A phenylalanine on one of the target's helices, flanked by leucine, methionine and threonine side chains, is the landmark of this binding site. The target is a Rap1a immunity protein domain-containing protein from Sphingomonadales, possibly just one domain of it, and the binder is a 63-residue minibinder with two helices.

Target sequence: MKTIIAAFLFAGSQTAAAAESPCMTRTEFNDMSLFVLPALLDGAAAKCQAYLPANAYLLTGGRTFASRLKVQSDARAEEAIAGFVKIGGSKLPEGVSGATLGSFIRDMARSEPFKKIGAGECATIDEASELLAPLPPENLANLVRLLITQSTKKDKNPPFRFCPTEAM

Starting binder: SPLALIVLILRSLARFLRENFADDDEELEEMLDSIEEIADDMEDFDDNEFGDAFEDYVEENGQ

Predicted starting complex, target first:
Amino acid sequence: MKTIIAAFLFAGSQTAAAAESPCMTRTEFNDMSLFVLPALLDGAAAKCQAYLPANAYLLTGGRTFASRLKVQSDARAEEAIAGFVKIGGSKLPEGVSGATLGSFIRDMARSEPFKKIGAGECATIDEASELLAPLPPENLANLVRLLITQSTKKDKNPPFRFCPTEAM
Amino acid sequence: SPLALIVLILRSLARFLRENFADDDEELEEMLDSIEEIADDMEDFDDNEFGDAFEDYVEENGQ
């Protein structure tokens, strides 16, 4: 129901623009996190192979870890891409192919975070990846969500916010 | 912002580590400054260049 007057998707048709910023559900966030996590591990391994011994976890067991995450990541890719479209909003060109957007986001996740890292960062990433690898994929996504929630408590204008708990 | 999740992951990790582990550790502080700079650069790209870069990507990859 309505809600309230200032609702939501009026579109040029809606005063919803006066409403709140888009919110992300836990499911949307978890799908989006699982979409990018394998690419983040792949990018870390690609950058860090120059700085780590060949038997480092990130370069060995970490590849299997990334592959296991990728199974869930691909299974939810359509839902994850819808989440990225939602937070991308008007910044996305019209007629955007969802699959191509997803590929671009994964390519960016694979490269951009690692451009300026070196040996110290790689050693830390290697240790972290081994510690995180036993977690089920949903637990990893939940951990990322909790991390973001804690670090953005003081932010006045986050790029997105989590939806309120639904009414009972 | 299409890349906002990646930006938030990086920024949140840096804030968490700084608040809990960076007490007087100059090497860690420098690493966290680098991570924040990467996050800032990605946010600026996301805000200002994403659309044009993505259109070029689509053209190069044939959609």
């Amino acid at each position: 129901m309505k809600t309230i007057i200032a609702a939501f998707l009026f579109a040029g048709s809606q005063t919803a623009a006066a409403a709140e910023s888009p919110c992300m559900t836990r499911t949307e966030f978890n799908d989006m996190s699982l979409f990018v996590l394998p690419a983040l591990l792949d990018g870390a391994a690609a950058k860090c192979q120059a700085y780590l011994p060949a038997n480092a976890y990130l370069l060995t067991g970490g590849r299997t870890f990334a592959s296991r995450l990728k199974v869930q990541s691909d299974a939810r890719a359509e839902e994850a891409i819808a989440g990225f479209v939602k937070i991308g909003g008007s910044k996305l060109p019209e007629g955007v192919s969802g699959a191509t957007l997803g590929s671009f986001i994964r390519d960016m996740a694979r490269s951009e975070p690692f451009k300026k890292i070196g040996a110290g960062e790689c050693a830390t990433i290697d240790e972290a990846s081994e510690l995180l690898a036993p977690l089920p994929p949903e637990n990893l996504a939940n951990l990322v969500r909790l991390l973001i929630t804690q670090s953005t408590k003081k932010d006045k204008n986050p790029p997105f916010r989590f939806c309120p708990t639904e009414a009972m | 912002s299409p890349l906002a999740l990646i930006v938030l992951i990086l920024r949140s990790l840096a804030r968490f580590l700084r608040e809990n582990f960076a007490d007087d550790d100059e090497e860690l502080e420098e690493m966290l400054d680098s991570i924040e700079e990467i996050a800032d650069d990605m946010e600026d790209f996301d805000d200002n260049e994403f659309g044009d870069a993505f259109e070029d990507y689509v053209e190069e990859n044939g959609q």

The landmark is the target's Phe104, which lies against the binder's second helix. The binder's first helix runs from the target's Phe29, Met32 and Phe84 toward Leu147 and Ile148. Every structure and outcome here is a computed prediction, not a laboratory measurement.

Each step mutates the template, meaning the best design so far, and is judged against it. Mutated residues always belong to the binder, and the partners they touch belong to the target.

## Step 1: I9K+F54L

Ile9, in the first helix, packs against the target's Val144. Phe54, in the second, covers Pro93, Val96, Thr100, Leu101 and Phe104. Carrying I9K+F54L, the binder is predicted to be severely impaired in binding.

No reliable bound structure emerges, so there are no new contacts to inspect. A charge beside a valine and a smaller side chain on a broad nonpolar patch could each do harm, and this step cannot separate them. The starting design remains the template.

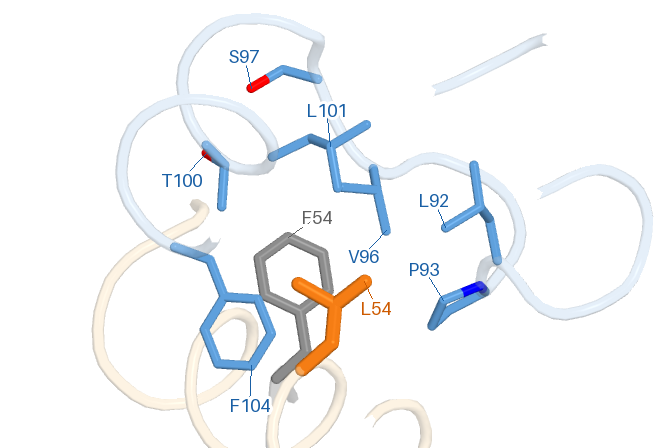
F54L beside the target's Pro93, Val96, Leu101 and Phe104, with the old side chain gray, the new one orange and target residues blue. Dashes in these pictures mark polar contacts in a single prediction; the text counts only contacts that most of the models share.

## Step 2: L5Q

Leu5 sits early in the first helix, against the target's Phe29, Met32 and Phe84. The thing to know about L5Q is that it is predicted to weaken the interaction.

Gln5 keeps those partners and adds hydrogen bonds to Ser33 and the backbone of Phe29, while the binder's Pro2 loses Lys91 and Leu92. The new bonds probably fail to repay the cost of taking an amide out of water and into oily surroundings. Leu5 stays.

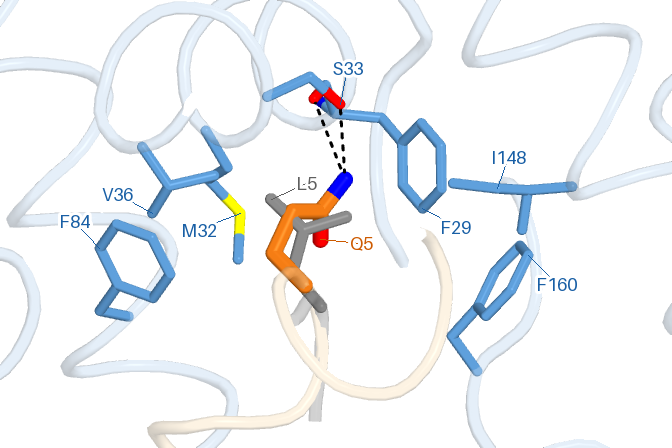
L5Q among the target's Phe29, Met32, Ser33 and Phe84.

## Step 3: S34R

Ser34, in the second helix, makes no consistent contact with the target. The S34R variant is predicted to bind more tightly than the template.

Arg34 lies against the target's Lys116 and Glu121 and forms a salt bridge with the glutamate. The binder's Asp46 also gains a backbone hydrogen bond to Lys91. A long, positive side chain seems to reach an acidic partner that serine is too short to use. S34R joins the template.

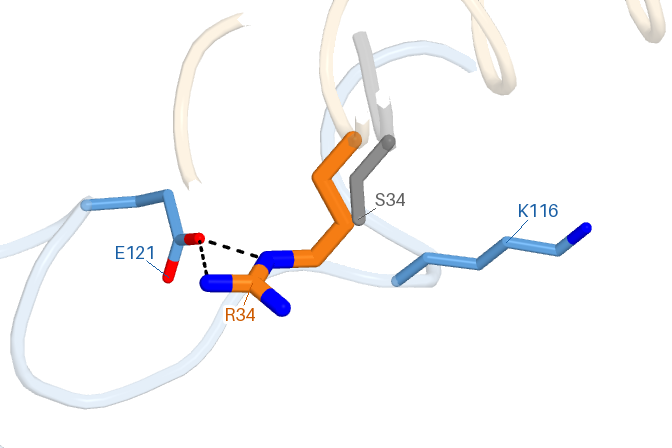
S34R with the target's Lys116 and Glu121.

## Step 4: L8R+R15Y+F50L+E55D

In the first helix, Leu8 touches the target's Ile148, Pro159 and Phe160, while Arg15 hydrogen-bonds to the Ser151 backbone and pairs with Asp155. In the second, Phe50 rests on Leu92 and Phe104, and Glu55 on Pro93. For predicted binding, L8R+R15Y+F50L+E55D is strongly detrimental.

The binder finds no dependable placement. Tyrosine cannot replace the arginine's salt bridge, and leucine offers less surface than phenylalanine, but no single mutation can be blamed. All are discarded.

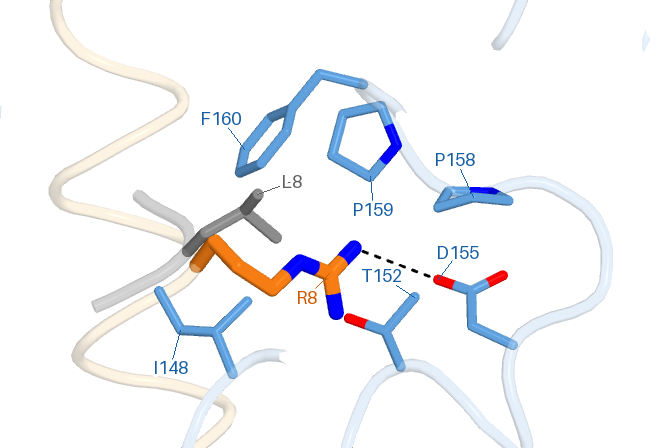
L8R near the target's Ile148, Asp155, Pro159 and Phe160.

## Step 5: A53L

Ala53, in the second helix, only grazes the target's Phe104. The A53L mutant is classed as reducing predicted affinity.

Leu53 packs against Phe104 and Met108, and the binder's Tyr57 gains a hydrogen bond to the Ser103 backbone. However, the binder's Phe45 loses Met108, and its Ser1 and Pro2 lose Lys91. The larger side chain may displace existing contacts instead of filling empty space. Ala53 stays.

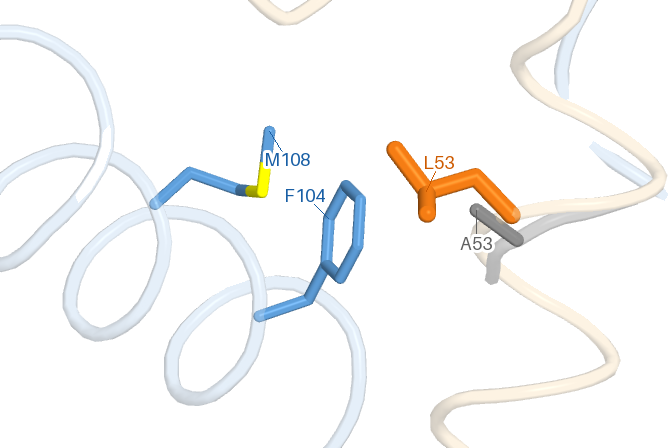
A53L against the target's Phe104 and Met108.

## Step 6: L8E

Leu8 meets the target's Ile148 and the loop residues Pro159 and Phe160. With L8E, the binder's predicted binding is essentially unchanged.

Glu8 touches the same residues. Its methylene groups may supply the packing while its carboxylate stays in water, so a nonpolar partner does not always demand a nonpolar side chain. With nothing gained, the template keeps Leu8.

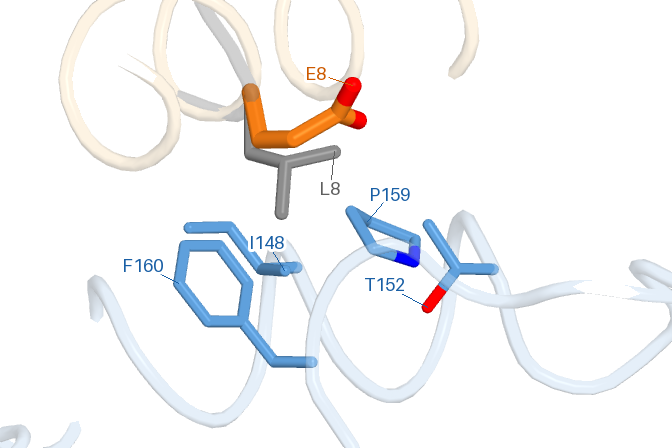
L8E beside the target's Ile148, Thr152, Pro159 and Phe160.

## Step 7: L5F+L13M+M42A+F50V

In the first helix, Leu5 contacts the target's Phe29, Met32 and Phe84, and Leu13 contacts Leu147. In the second, Met42 lies on Glu112 and Pro113, and Phe50 on Leu92 and Phe104. Together, these mutations are predicted to weaken the interaction greatly.

No trustworthy complex results. Adding bulk to one helix while trimming the other may spoil the overall fit, though the individual effects are unknown. The template stands.

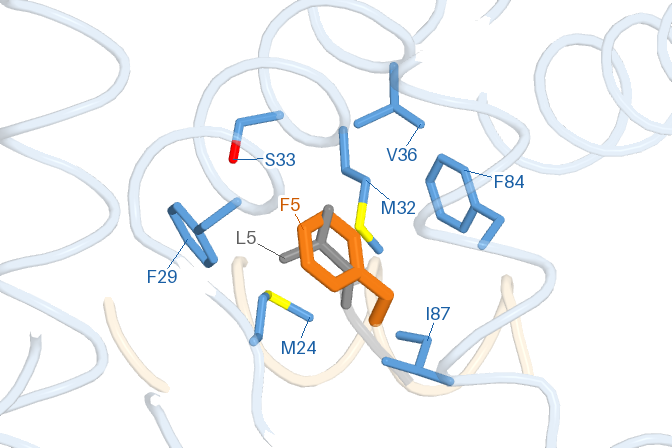
L5F among the target's Phe29, Met32, Val36 and Phe84.

## Step 8: F50L+Y57K

Phe50 touches the target's Leu92 and Phe104. Further along the second helix, Tyr57 lies over Thr100, Ser103 and Phe104 and hydrogen-bonds to Asp107. The F50L+Y57K complex is predicted to be less tight than the template's.

Leu50 retains only Phe104. Lys57 touches Phe104, hydrogen-bonds to Ser103 and forms a salt bridge with Asp107, but gives up Thr100. The binder's Ser1 also loses its hydrogen bonds. The new charge pair apparently cannot offset the loss of aromatic surface, although either mutation could be responsible. Neither is kept.

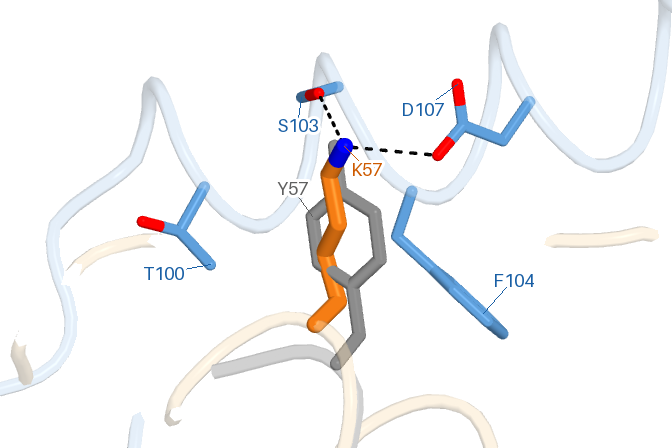
Y57K with the target's Thr100, Ser103, Phe104 and Asp107.

## Step 9: L5F

This mutation now appears alone, replacing the leucine that nestles against the target's Phe29, Met32 and Phe84. For binding, L5F is predicted to be detrimental.

Phe5 keeps those partners and extends to Ser33, Val36 and Phe160, while the binder's Ser1 and Pro2 let go of Lys91. The ring may be too bulky to fit without shifting the binder's N-terminus. Touching more of the target is not the same as fitting it better, and Leu5 stays.

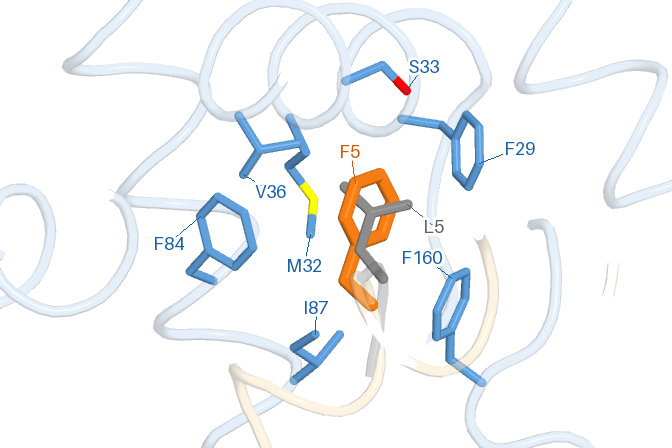
L5F with the target's Phe29, Met32, Ser33, Val36, Phe84 and Phe160.

## Step 10: P2H+L3M+D41R+Y57L

In the N-terminal loop, Pro2 touches the target's Gly88, Lys91 and Leu92, and Leu3 touches Met108. In the second helix, Asp41 pairs with Lys116, and Tyr57 spans Thr100, Ser103, Phe104 and Asp107. This combination is classed as sharply reducing predicted affinity.

The binding mode becomes uncertain. D41R puts a positive charge opposite the target's lysine, and Y57L removes both a ring and a hydroxyl. Both are plausible causes, but neither is isolated. The template is unchanged.

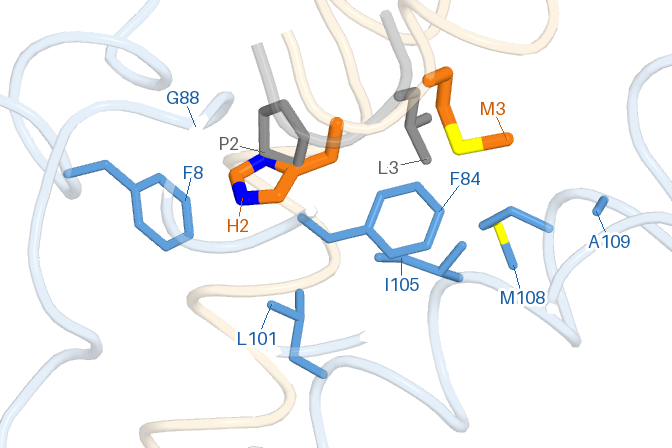
P2H and L3M near the target's Phe84, Gly88, Leu101 and Met108.

## Step 11: L5F+F50I

Leu5 faces the target's Phe29, Met32 and Phe84, and Phe50 bridges Leu92 and Phe104. Carrying L5F+F50I, the binder is impaired in predicted binding.

Phe5 again spreads to Ser33 and Val36, while Ile50 holds only Phe104. The binder's Pro2 loses Gly88 and Lys91, and its Leu10 loses Pro113. Since L5F is unfavorable alone, we learn little about F50I except that it does not rescue the design. Both are dropped.

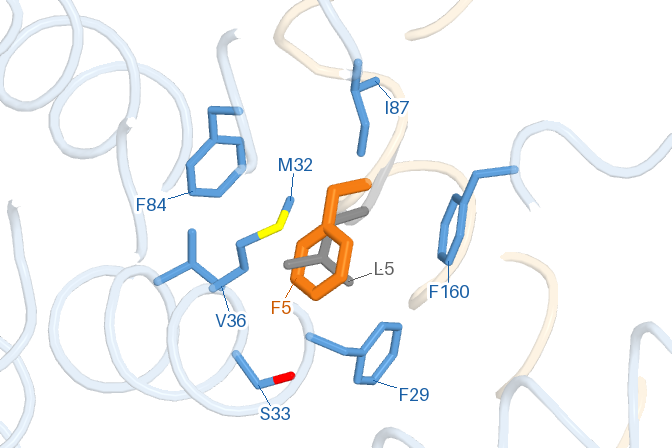
L5F beside the target's Phe29, Met32, Val36 and Phe84.

## Step 12: R34H+I38Y

Arg34 lies along the target's Lys116 and pairs with Glu121. One helical turn away, Ile38 touches Pro113 and Lys116. R34H+I38Y is predicted to weaken the interaction drastically.

There is no credible bound arrangement to examine. Histidine is shorter than arginine and mostly uncharged, so it probably forfeits the salt bridge, and tyrosine may crowd the proline. Their shares are unknown, and neither is retained.

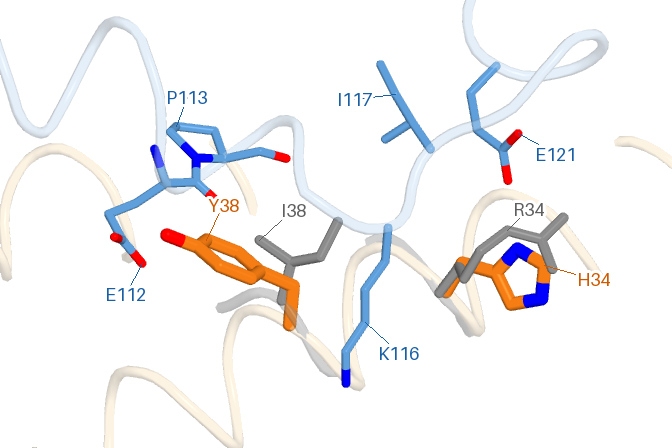
R34H and I38Y near the target's Pro113, Lys116 and Glu121.

## Step 13: S1I+P2Y

At the N-terminus, Ser1 makes a backbone-to-backbone hydrogen bond with the target's Ile87 and also bonds to Lys91. Pro2 rests on Gly88, Lys91 and Leu92. The S1I+P2Y variant is predicted to bind far less tightly than the template.

Ile1 merely touches Gly88, and Tyr2 contacts Phe84, Gly88 and Leu101. Elsewhere, the binder's Asp47 loses its salt bridge with Lys91, and its Leu10 loses Pro113. Losing the serine's hydrogen bonds may unseat this end, but the pair does not reveal which mutation matters. The template stands.

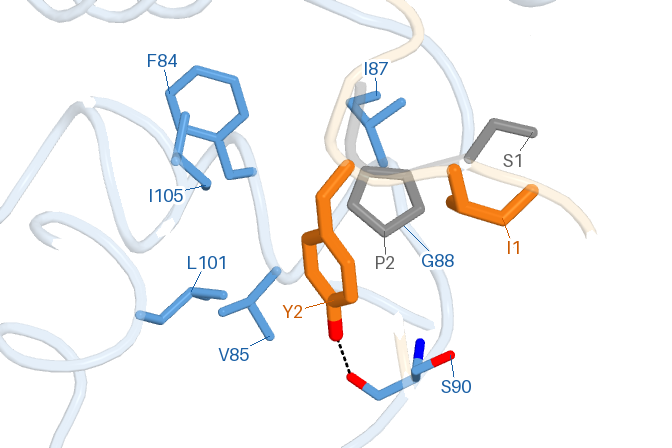
S1I and P2Y beside the target's Phe84, Ile87, Gly88 and Leu101.

## Step 14: P2F+L5I+I9A+E55A

Pro2 touches the target's Gly88, Lys91 and Leu92, and Leu5 touches Phe29, Met32 and Phe84. Ile9 meets Val144, and Glu55 meets Pro93. For predicted binding, P2F+L5I+I9A+E55A is beneficial.

Phe2 packs against the target's Leu9, Phe84, Gly88 and Leu101. Ile5 keeps the leucine's partners and adds Met24 and Phe160, while Ala9 only brushes Val144 and Ile148. Ala55 meets Lys2 and Ile5 of the target's own N-terminal segment. The binder's Phe45 gains Glu112, and its Ala53 settles on Phe104.

A ring at position 2 and less bulk at position 9 may let the binder seat better, but no mutation can claim the credit alone. All four enter the template.

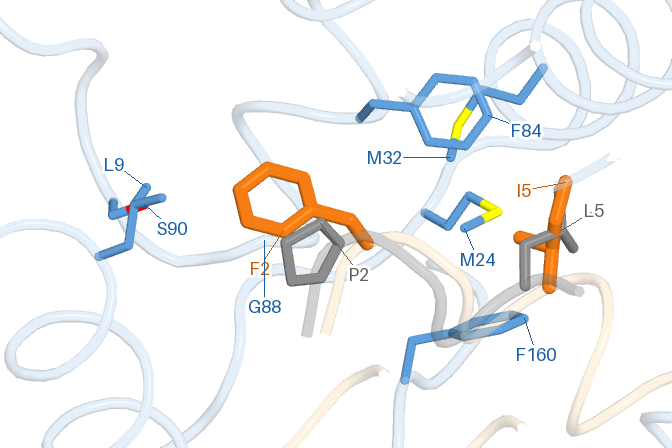
P2F and L5I with the target's Leu9, Met24, Met32, Phe84, Gly88 and Phe160.

## Step 15: A9F

Ala9 makes only glancing contact with the target's Val144 and Ile148. The A9F mutant is classed as lowering predicted affinity.

Phe9 packs against Val144 and Leu147, while the binder's Phe54 loses the target's Leu9. The contacts do not clearly explain the decline, though a large ring may hold the first helix away from the surface. Ala9 stays.

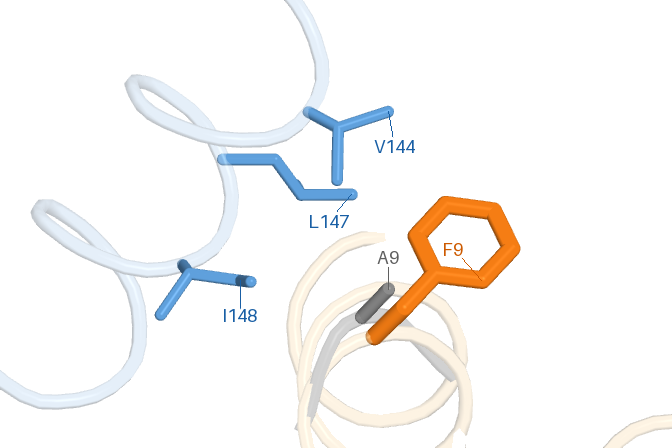
A9F against the target's Val144, Leu147 and Ile148.

## Step 16: F2Y+R34K

Phe2 contacts the target's Leu9, Phe84, Gly88 and Leu101, and Arg34 forms a salt bridge with Glu121. Carrying F2Y+R34K, the binder is improved in predicted binding.

Tyr2 keeps Phe84, Gly88 and Leu101. Lys34 lies against Lys116 and Glu121, trading the salt bridge for a hydrogen bond to the Lys116 backbone. The binder's Glu37 regains a salt bridge with Lys116, and its Ser12 bonds to Ser151 through its side chain instead of its backbone.

The gain may come from this rearranged polar network, though the mutations are not tested separately. Tyr2 is evidently acceptable here, which casts suspicion on S1I in step 13, albeit in a different template. Both mutations are kept.

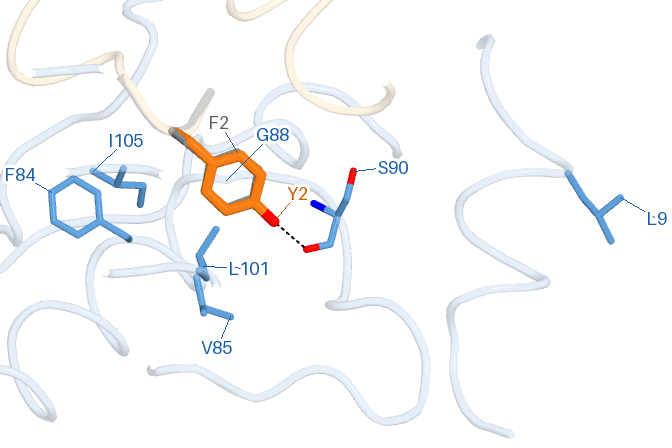
F2Y with the target's Phe84, Gly88 and Leu101.

## What the target wants

The best design comes from step 16 and carries P2Y+L5I+I9A+S34K+E55A relative to the start. It is predicted to bind far better than the starting binder, with a confidently modelled interface.

Final binder: SYLAIIVLALRSLARFLRENFADDDEELEEMLDKIEEIADDMEDFDDNEFGDAFADYVEENGQ

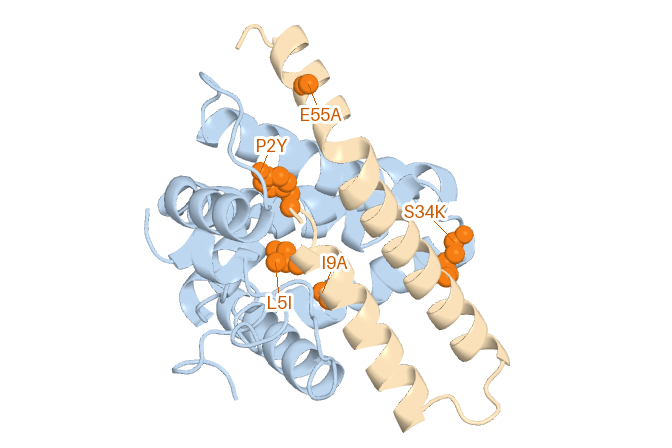
The whole final complex, with the target pale blue, the binder pale orange and the side chains that differ from the start as orange spheres.

At the binder's N-terminus, the predictions favor Ser1, whose backbone bonds to the target's Ile87 and Gly88, followed by an aromatic residue against Phe84 and Leu101. Position 5 suits a medium aliphatic side chain among Phe29, Met32 and Phe84, where both glutamine and phenylalanine fare worse. Position 9 prefers alanine to phenylalanine, while position 8 accepts leucine or glutamate. The binder's Ser12 and Arg15 provide polar contacts with the target's Ser151 and Asp155.

On the second helix, the predictions favor a long, positive side chain at position 34 near the target's Glu121, with the acidic Glu37 and Asp41 retained opposite Lys116. Around the target's Phe104, they favor keeping the binder's Phe50, Phe54 and Tyr57, with a small residue at position 53. Every variant that replaces one of those rings fares worse, though always alongside other mutations.

The changes to avoid, on these predictions, are extra bulk at positions 5, 9 and 53, a polar side chain at position 5, and probably any loss of aromatic cover around Phe104.